User: The target is a tail fiber assembly protein from Enterobacteriaceae.

Target sequence: MTIEYVWSPSTAGFYPIVEKDRLMAAGGWPDDGVDVTGEEYAALFPAPPGKYIDTLNGRPQWVDAPPLTHEQQVFAAEQLKANLRTEADTEISWRQDAVDIDIATVEETADLAAWKKYRVQLMRIDTSKAPDIEWPTQPEILVR

Starting binder: SESILEILARVLFRQAKKKYESGEITKEELIKEFFEIGKQFRHQARTKEDAEEVMDIYIEFVVD

Backbone model:
């Protein structure tokens, strides 16, 4: 069995080994290629109806779902933002109550400030820029 | 009977090449654009012929 291609998960493509030297010299060879035999490549065809080639378990496989569009990436980012907001609201709510009735510990007061800062950073995220989003780090859970 | 995906891929590759040739972008930036264009269209290809043609177009533009 002879390696004839690499599959690149990051670029979702097969790159023929016979072109490797030319593509490397031009800068167009992928960094993350995994070896694919000629037999393995041939076995992928004919293409199954209604399926798309993608990476599954580190290997090229036919999947039912098309790759995410930009709109789908934005939607996924919006869902993540909403979930993180809900978590922050929970952590803020009871700590704010403790501060409001003057029974908060020093630690609870400091954690409240950290969660509020996190929530402000979170609400400023522009999800229309997905997938190029730098998500803020939640307050350090190791100090709990 | 070239698919719409192949037509769009060629347009994007050609536009990126023109930016490089005019000095707007560097060779390194051009190669990054070629990777992204290829990625966009290779896993959207419906047939073996389309997937191979997009790769052949990529190779043509990269090693030209």
């Amino acid at each position: 069995m002879t390696i004839e291609y690499v599959w690149s998960p990051s670029t979702a493509g097969f790159y023929p080994i016979v072109e490797k030297d030319r593509l490397m010299a031009a800068g167009g060879w992928p960094d993350d290629g995994v070896d694919v035999t000629g037999e393995e490549y041939a076995a992928l065809f004919p293409a199954p109806p209604g399926k798309y080639i993608d990476t599954l378990n580190g290997r090229p496989q036919w999947v039912d779902a098309p790759p995410l569009t930009h709109e789908q990436q934005v939607f996924a980012a919006e869902q993540l933002k909403a979930n993180l907001r809900t978590e922050a609201d929970t952590e803020i709510s009871w700590r704010q109550d403790a501060v409001d009735i003057d029974i908060a510990t020093v630690e609870e007061t400091a954690d409240l400030a950290a969660w509020k800062k996190y929530r402000v950073q979170l609400m400023r995220i522009d999800t229309s820029k997905a997938p190029d989003i730098e998500w803020p780090t939640q307050p350090e859970i190791l100090v709990r | 009977s070239e698919s719409i995906l192949e037509i769009l891929a060629r347009v994007l590759f050609r536009q990126a090449k023109k930016k490089y040739e005019s000095g707007e972008i560097t060779k390194e930036e051009l190669i990054k654009e070629f990777f992204e264009i290829g990625k966009q269209f290779r896993h959207q290809a419906r047939t073996k012929e389309d997937a191979e043609e997009v790769m052949d177009i990529y190779i043509e533009f990269v090693v030209d």

Advisor: All structures and binding outcomes discussed here are computed predictions, not measurements.

User: What does Ile31Val/Lys39Asn/Val62Glu do to the binder?

Advisor: This variant ranks lower than the starting sequence. Originally, binder Ile31 rests against target Gly27, binder Lys39 lies along target Ser10 and Thr11 and hydrogen-bonds to the Ser10 backbone, and binder Val62 meets target Leu23. The variant cannot be placed reliably, so its contacts are unknown and no single mutation can be blamed.

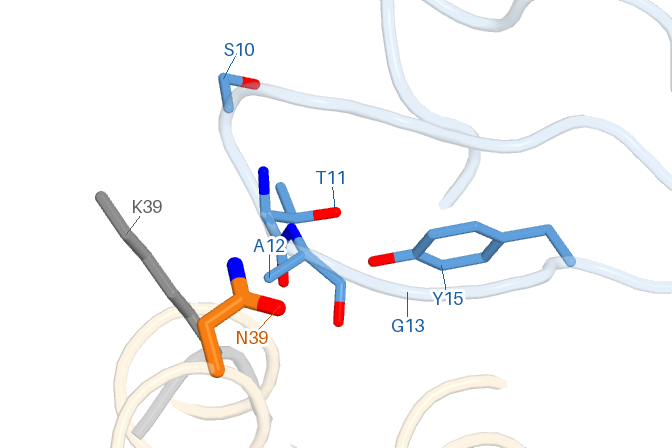
Lys39Asn near target Ser10 and Thr11, with the variant laid onto the parent's pose (old side chain gray, new one orange, target residues blue). Dashes in these pictures mark polar contacts in a single prediction; some don't hold up in repeat predictions, and the text doesn't count them.

User: What about Ala51Val?

Advisor: It is predicted to bind more tightly and becomes the parent sequence. Ala51, in the binder's third helix, has no consistent target contact, whereas valine reaches target Phe14, Tyr41 and Phe45. Its extra methyl groups probably fill space against this aromatic patch. Nearby, binder Met55 trades target Tyr15 for Tyr5 and Phe14.

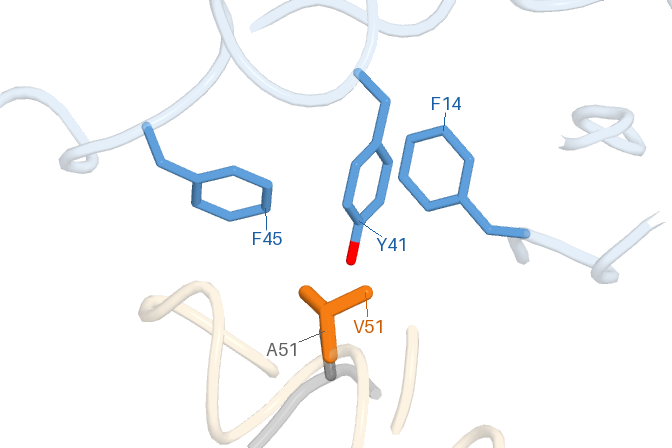
Ala51Val beside target Phe14, Tyr41 and Phe45, with the old binder laid onto the new pose.

User: How does His43Phe/Lys48Glu fare?

Advisor: It underperforms in silico, so the parent sequence stays. Binder position 43 switches from target Pro67 to Tyr52. Binder Glu48 lies against target Tyr41 and Phe45 as lysine did, but binder Glu52 loses its hydrogen bond to Tyr41. The charge reversal may disturb that neighboring glutamate, though neither mutation is tested alone.

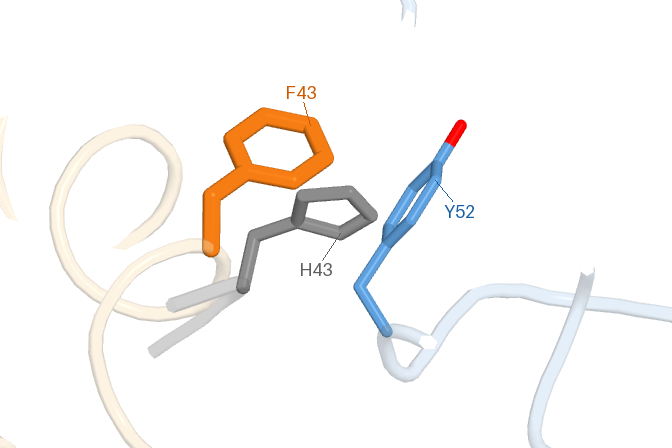
His43Phe beside target Tyr52, with the old binder laid onto the new pose.

User: And Ile31Val/Ala45Ser/Tyr58Met?

Advisor: The modelled interface deteriorates sharply. Binder Tyr58 sits against target Tyr15, Leu23 and Gly28 and hydrogen-bonds to the Gly28 backbone. Methionine, lacking both ring and hydroxyl, keeps only Tyr15. Binder position 31 still meets target Gly27, and loop position 45 still grazes target Trp62, so losing the tyrosine is the likeliest cause, although it is not isolated.

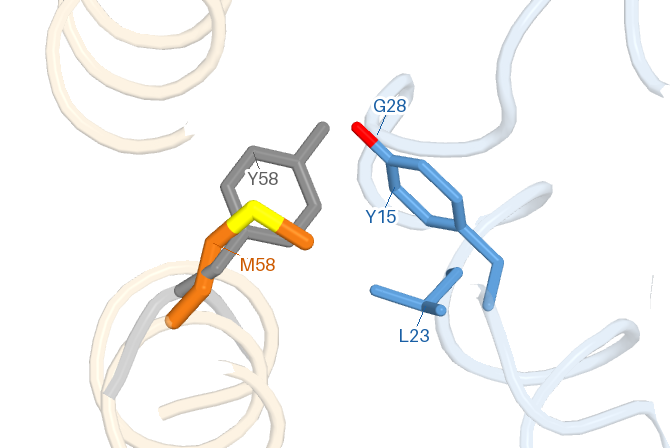
Tyr58Met with target Tyr15, Leu23 and Gly28.

User: What happens with Ile4Glu/Gln44Lys?

Advisor: The ranking is essentially unchanged, and neither mutation is kept. In the binder's first helix, Ile4 only brushes target Trp135, and glutamate brushes Glu134 and Trp135. Binder position 44 has no lasting contact either way. Both appear peripheral.

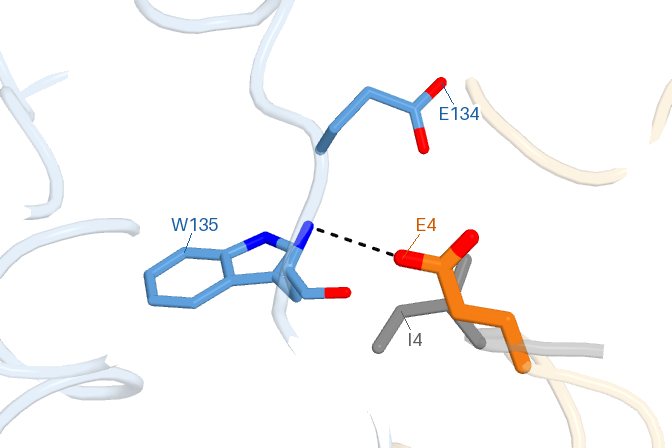
Ile4Glu near target Glu134 and Trp135, with the old binder laid onto the new pose.

User: What about Gln44Met/Met55Val/Tyr58Thr?

Advisor: This variant ranks far lower, and no dependable binding arrangement emerges. In the parent sequence, binder Met55 contacts target Tyr5, Phe14 and Pro16, and binder Tyr58 supplies its packing and hydrogen bond, while Gln44 has no steady partner. Valine and threonine are shorter and less suited to helices, so they plausibly undermine this face of the third helix.

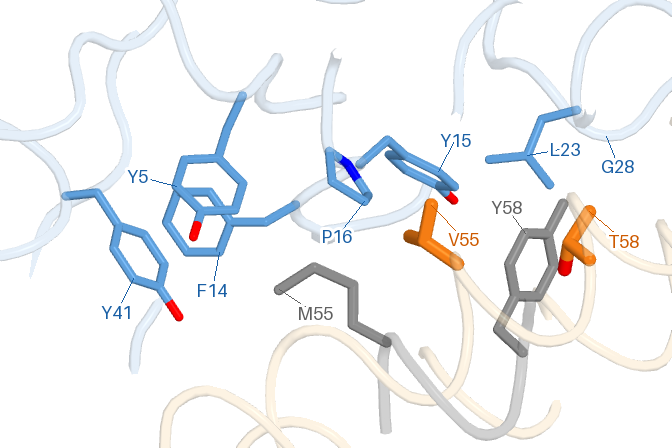
Met55Val/Tyr58Thr near target Tyr5, Phe14, Tyr15, Pro16 and Gly28, with the variant laid onto the parent's pose.

User: And Lys48Trp?

Advisor: It is predicted to impair binding severely. Tryptophan contacts target Tyr41 and Phe45 just as lysine does, while binder Lys39 loses its hydrogen bond to the target Ser10 backbone. These contacts hardly explain so large a drop, but aromatic neighbors evidently do not guarantee that another ring will suit.

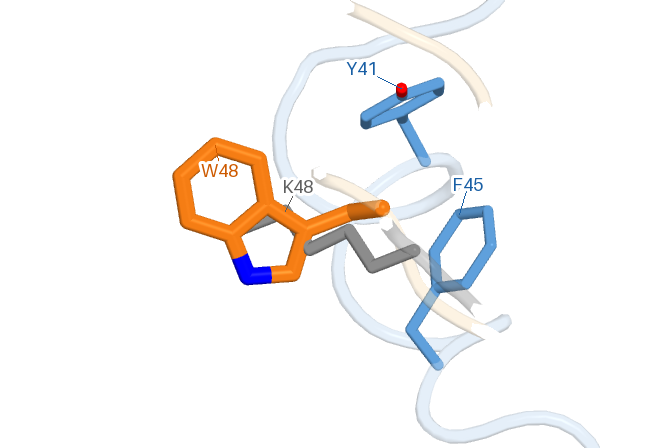
Lys48Trp with target Tyr41 and Phe45.

User: How does Arg14Tyr/Arg42Thr compare?

Advisor: It ranks about level with the parent sequence, which is retained. Binder position 14 gives up a salt bridge to target Glu87 and only skims Asn83. In the binder's second helix, Arg42 contacts target Ala12 and Gly13 and hydrogen-bonds to Tyr15; threonine instead meets target Trp7 and Ala12 and bonds to the Ala12 backbone. Gains may offset losses.

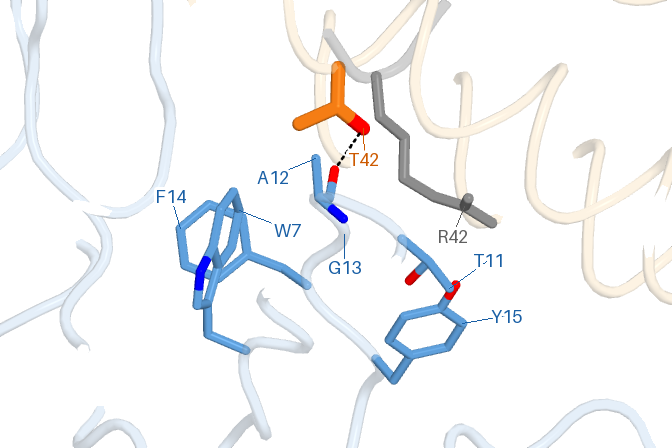
Arg42Thr with target Trp7, Ala12, Gly13 and Tyr15.

User: What does Leu5Met/Val63Leu do?

Advisor: It outperforms the parent sequence in silico, and both mutations carry forward. Binder position 5 has no consistent contact before or after. Near the binder's C-terminus, Leu63 meets target Arg22 and Leu23 as valine did, perhaps more snugly given its longer reach. Binder Ile31 also gains target Gly28, and binder Arg46 gains target Ala47. The credit cannot be assigned to either mutation.

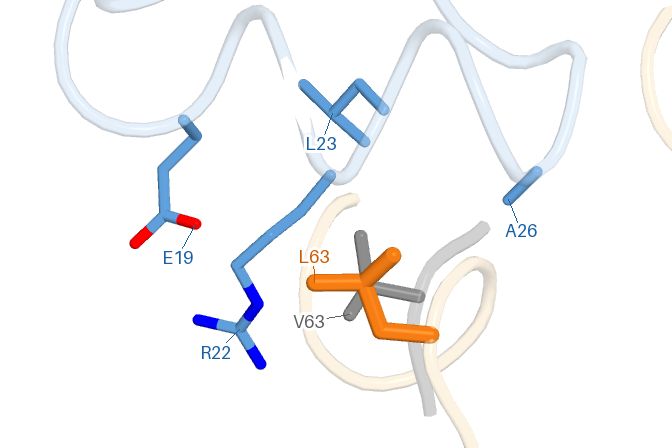
Val63Leu with target Glu19, Arg22, Leu23 and Ala26.

User: And Arg46Asn/Thr47Ile/Ile59Val?

Advisor: Binding is predicted to be much weaker. From a binder loop, Arg46 lies against target Ala47 and hydrogen-bonds to the backbone of Pro48 and Lys51. Asparagine, probably too short, makes only glancing contacts. Binder position 47 stays marginal, binder Val59 loses isoleucine's contact with target Leu23, and binder Val51 loses target Tyr41. Any of these losses could contribute.

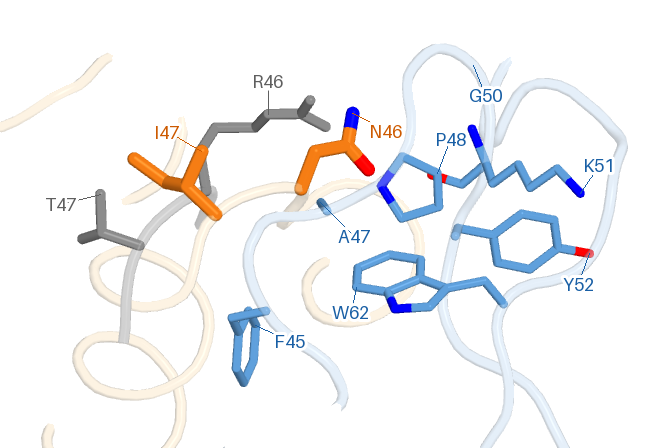
Arg46Asn/Thr47Ile with target Phe45, Ala47, Pro48 and Lys51.

User: What about Glu36Pro?

Advisor: The variant ranks far lower. Neither residue makes steady contact with the target, and the small changes elsewhere offer little explanation. Position 36 lies within the binder's second helix, however, and proline cannot donate a helical backbone hydrogen bond. It probably distorts a helix that presents several interface residues.

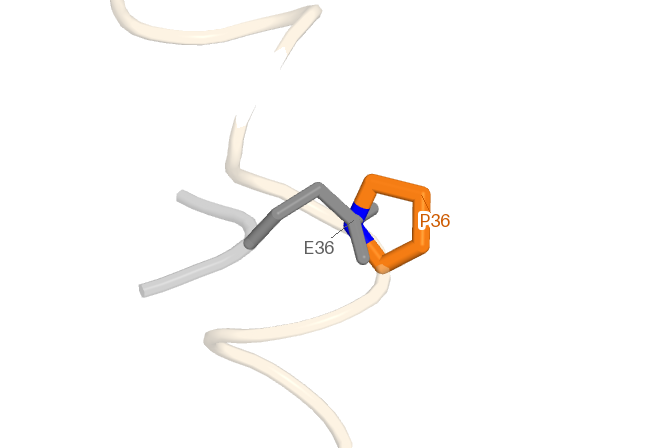
Glu36Pro, with no target residue close enough to be drawn.

User: How does Arg46Tyr/Lys48Trp fare?

Advisor: It underperforms badly in silico. Binder Tyr46 loses arginine's hydrogen bonds and merely grazes target Trp62, while binder Trp48 stays against target Tyr41 and Phe45. The binder shifts, its Ile31 leaving target Gly27 and Gly28 and its Phe35 leaving target Thr11. Since Lys48Trp also ranks far lower alone, the tyrosine's share is uncertain.

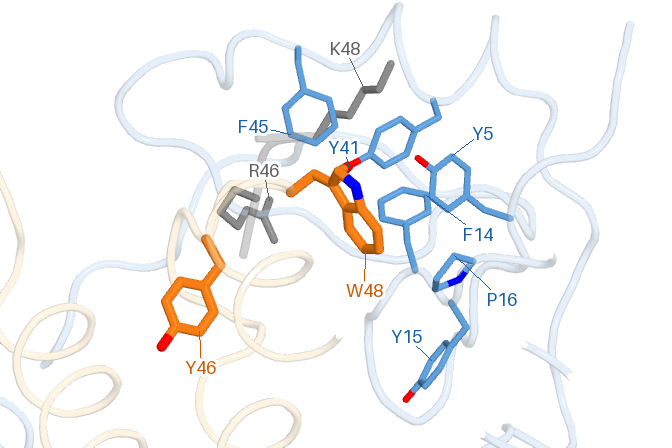
Arg46Tyr/Lys48Trp with target Phe14, Tyr41 and Phe45, with the old binder laid onto the new pose.

User: And Lys39Asn/Ile59Arg?

Advisor: This pair is predicted to impair binding greatly. Binder Ile59 spans target Pro16, Glu19 and Leu23, but arginine retains only Glu19, with no salt bridge. Binder position 39 exchanges packing against target Thr11 for a hydrogen bond to its backbone and contact with Ala12. Lost nonpolar packing is a plausible cause, though Lys39Asn, present in an earlier lower-ranking variant too, may contribute.

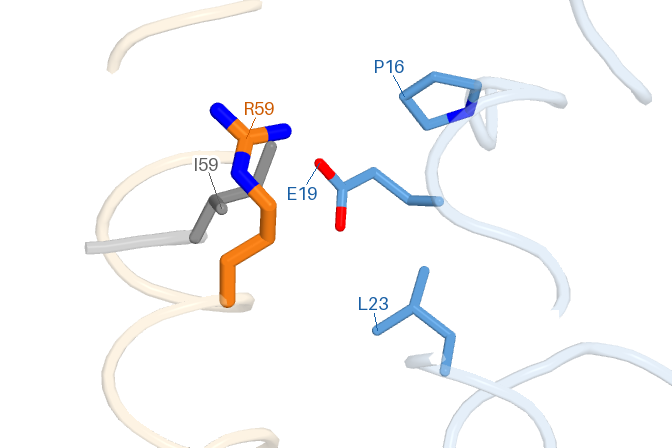
Ile59Arg with target Pro16, Glu19 and Leu23.

User: What happens with Arg42Val?

Advisor: Predicted binding hardly changes, and the parent sequence stays. Arginine here rests against target Ala12, while valine only brushes Trp7, Ala12, Gly13 and Ile53. Binder Lys39 picks up target Ala12, perhaps compensating. As with threonine earlier, the position seems tolerant in this setting.

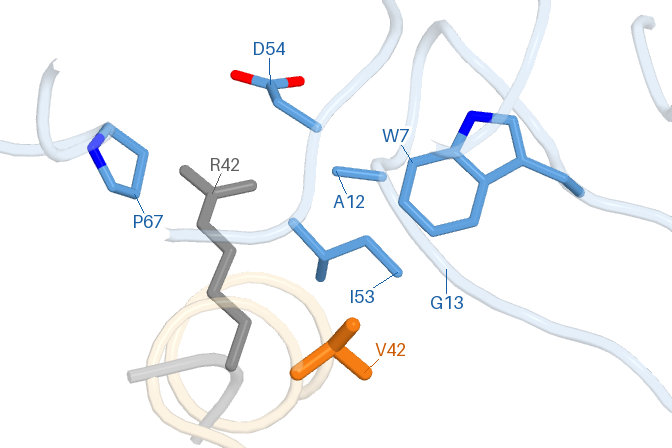
Arg42Val with target Trp7, Ala12, Gly13 and Ile53.

User: What about Phe35Gln/Gly38Arg/Glu52Asp?

Advisor: The modelled interface improves, making this the parent sequence. Binder Gln35 keeps phenylalanine's contact with target Thr11 and replaces packing against Tyr15 with a hydrogen bond. Binder Arg38 bonds to the target Phe14 backbone, where glycine had no steady contact. Binder Asp52 preserves the bond to target Tyr41, and binder Arg42 gains one to the target Ile53 backbone. Added hydrogen bonding from the second helix may explain the gain, but no mutation is isolated.

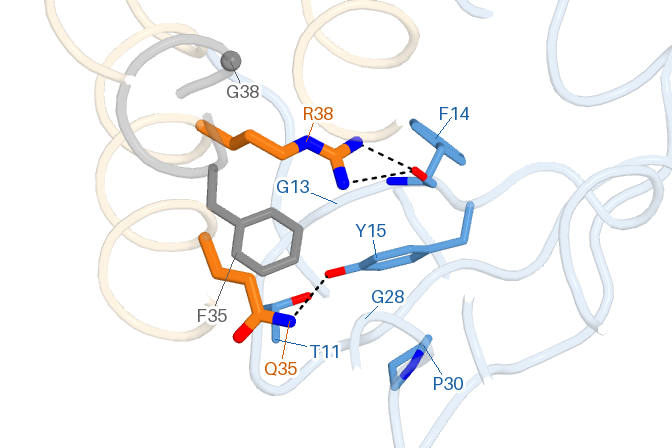
Phe35Gln/Gly38Arg with target Thr11, Phe14 and Tyr15.

User: And Gln40Glu?

Advisor: It ranks about the same and is not adopted. Glutamate hydrogen-bonds to target Gln72, where glutamine had no regular partner, while binder Ile31 loses target Gly27. A new hydrogen bond may bring little when it merely replaces bonds to water.

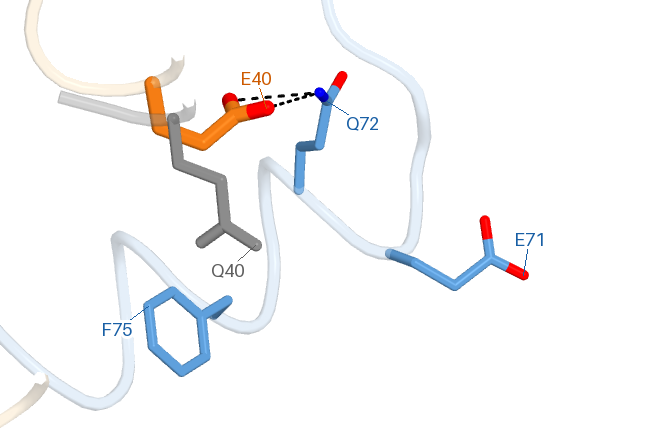
Gln40Glu with target Glu71, Gln72 and Phe75.

User: How does Val11Ser/Thr47Ser compare?

Advisor: It performs comparably in silico, so the parent sequence stands. Binder Ser11 gains a hydrogen bond to target Asn83, which valine did not engage, and binder position 47 still only skims target Phe45. Binder Arg42 loses its packing against target Ile53, possibly cancelling any benefit.

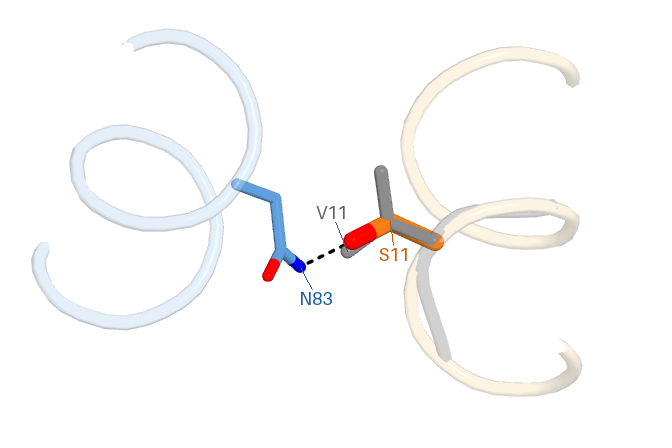
Val11Ser beside target Asn83, with the old binder laid onto the new pose.

User: Which design is best overall, and what does this target want from a binder?

Advisor: The best carries Leu5Met/Phe35Gln/Gly38Arg/Ala51Val/Glu52Asp/Val63Leu. It ranks far higher than the start, and its interface is predicted with confidence.

Its sequence is: SESIMEILARVLFRQAKKKYESGEITKEELIKEFQEIRKQFRHQARTKEDVDEVMDIYIEFVLD

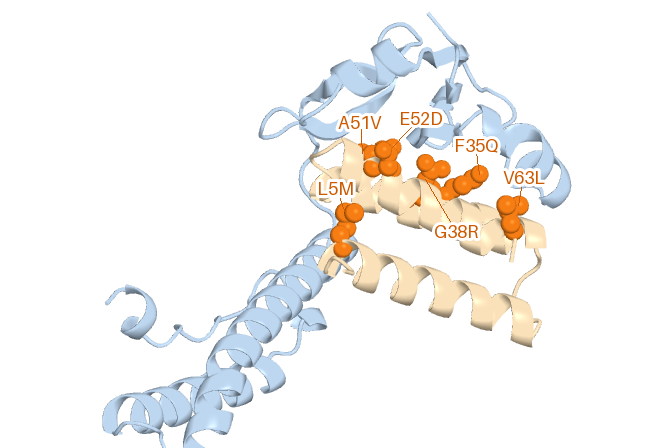
The whole final complex, with the target pale blue, the binder pale orange and side chains that differ from the start as orange spheres.

The predictions favor a largely nonpolar face on the binder's third helix. Binder Val51, the only individually demonstrated improvement, and Met55 cover the target's aromatic patch around Phe14, Tyr41 and Phe45. Binder Tyr58 offers a ring for target Tyr15 and a hydrogen bond to the Gly28 backbone, while aliphatic residues at binder positions 59, 62 and 63 surround target Leu23. Beside target Tyr41, the favored binder residues are lysine at 48 and an acidic hydrogen-bond partner at 52.

Elsewhere, they favor polar side chains with reach: binder Gln35 for target Tyr15, and binder Arg38, Lys39 and Arg46 for the target backbone. Binder Arg42 ends with a salt bridge to target Asp54, although it tolerates replacement in earlier parents. New peripheral hydrogen bonds bring no evident gain.

The predictions argue against proline at binder position 36 and tryptophan at 48. Less certainly, because the mutations come in combinations, they also disfavor replacing binder Arg46, Met55, Tyr58 or Ile59.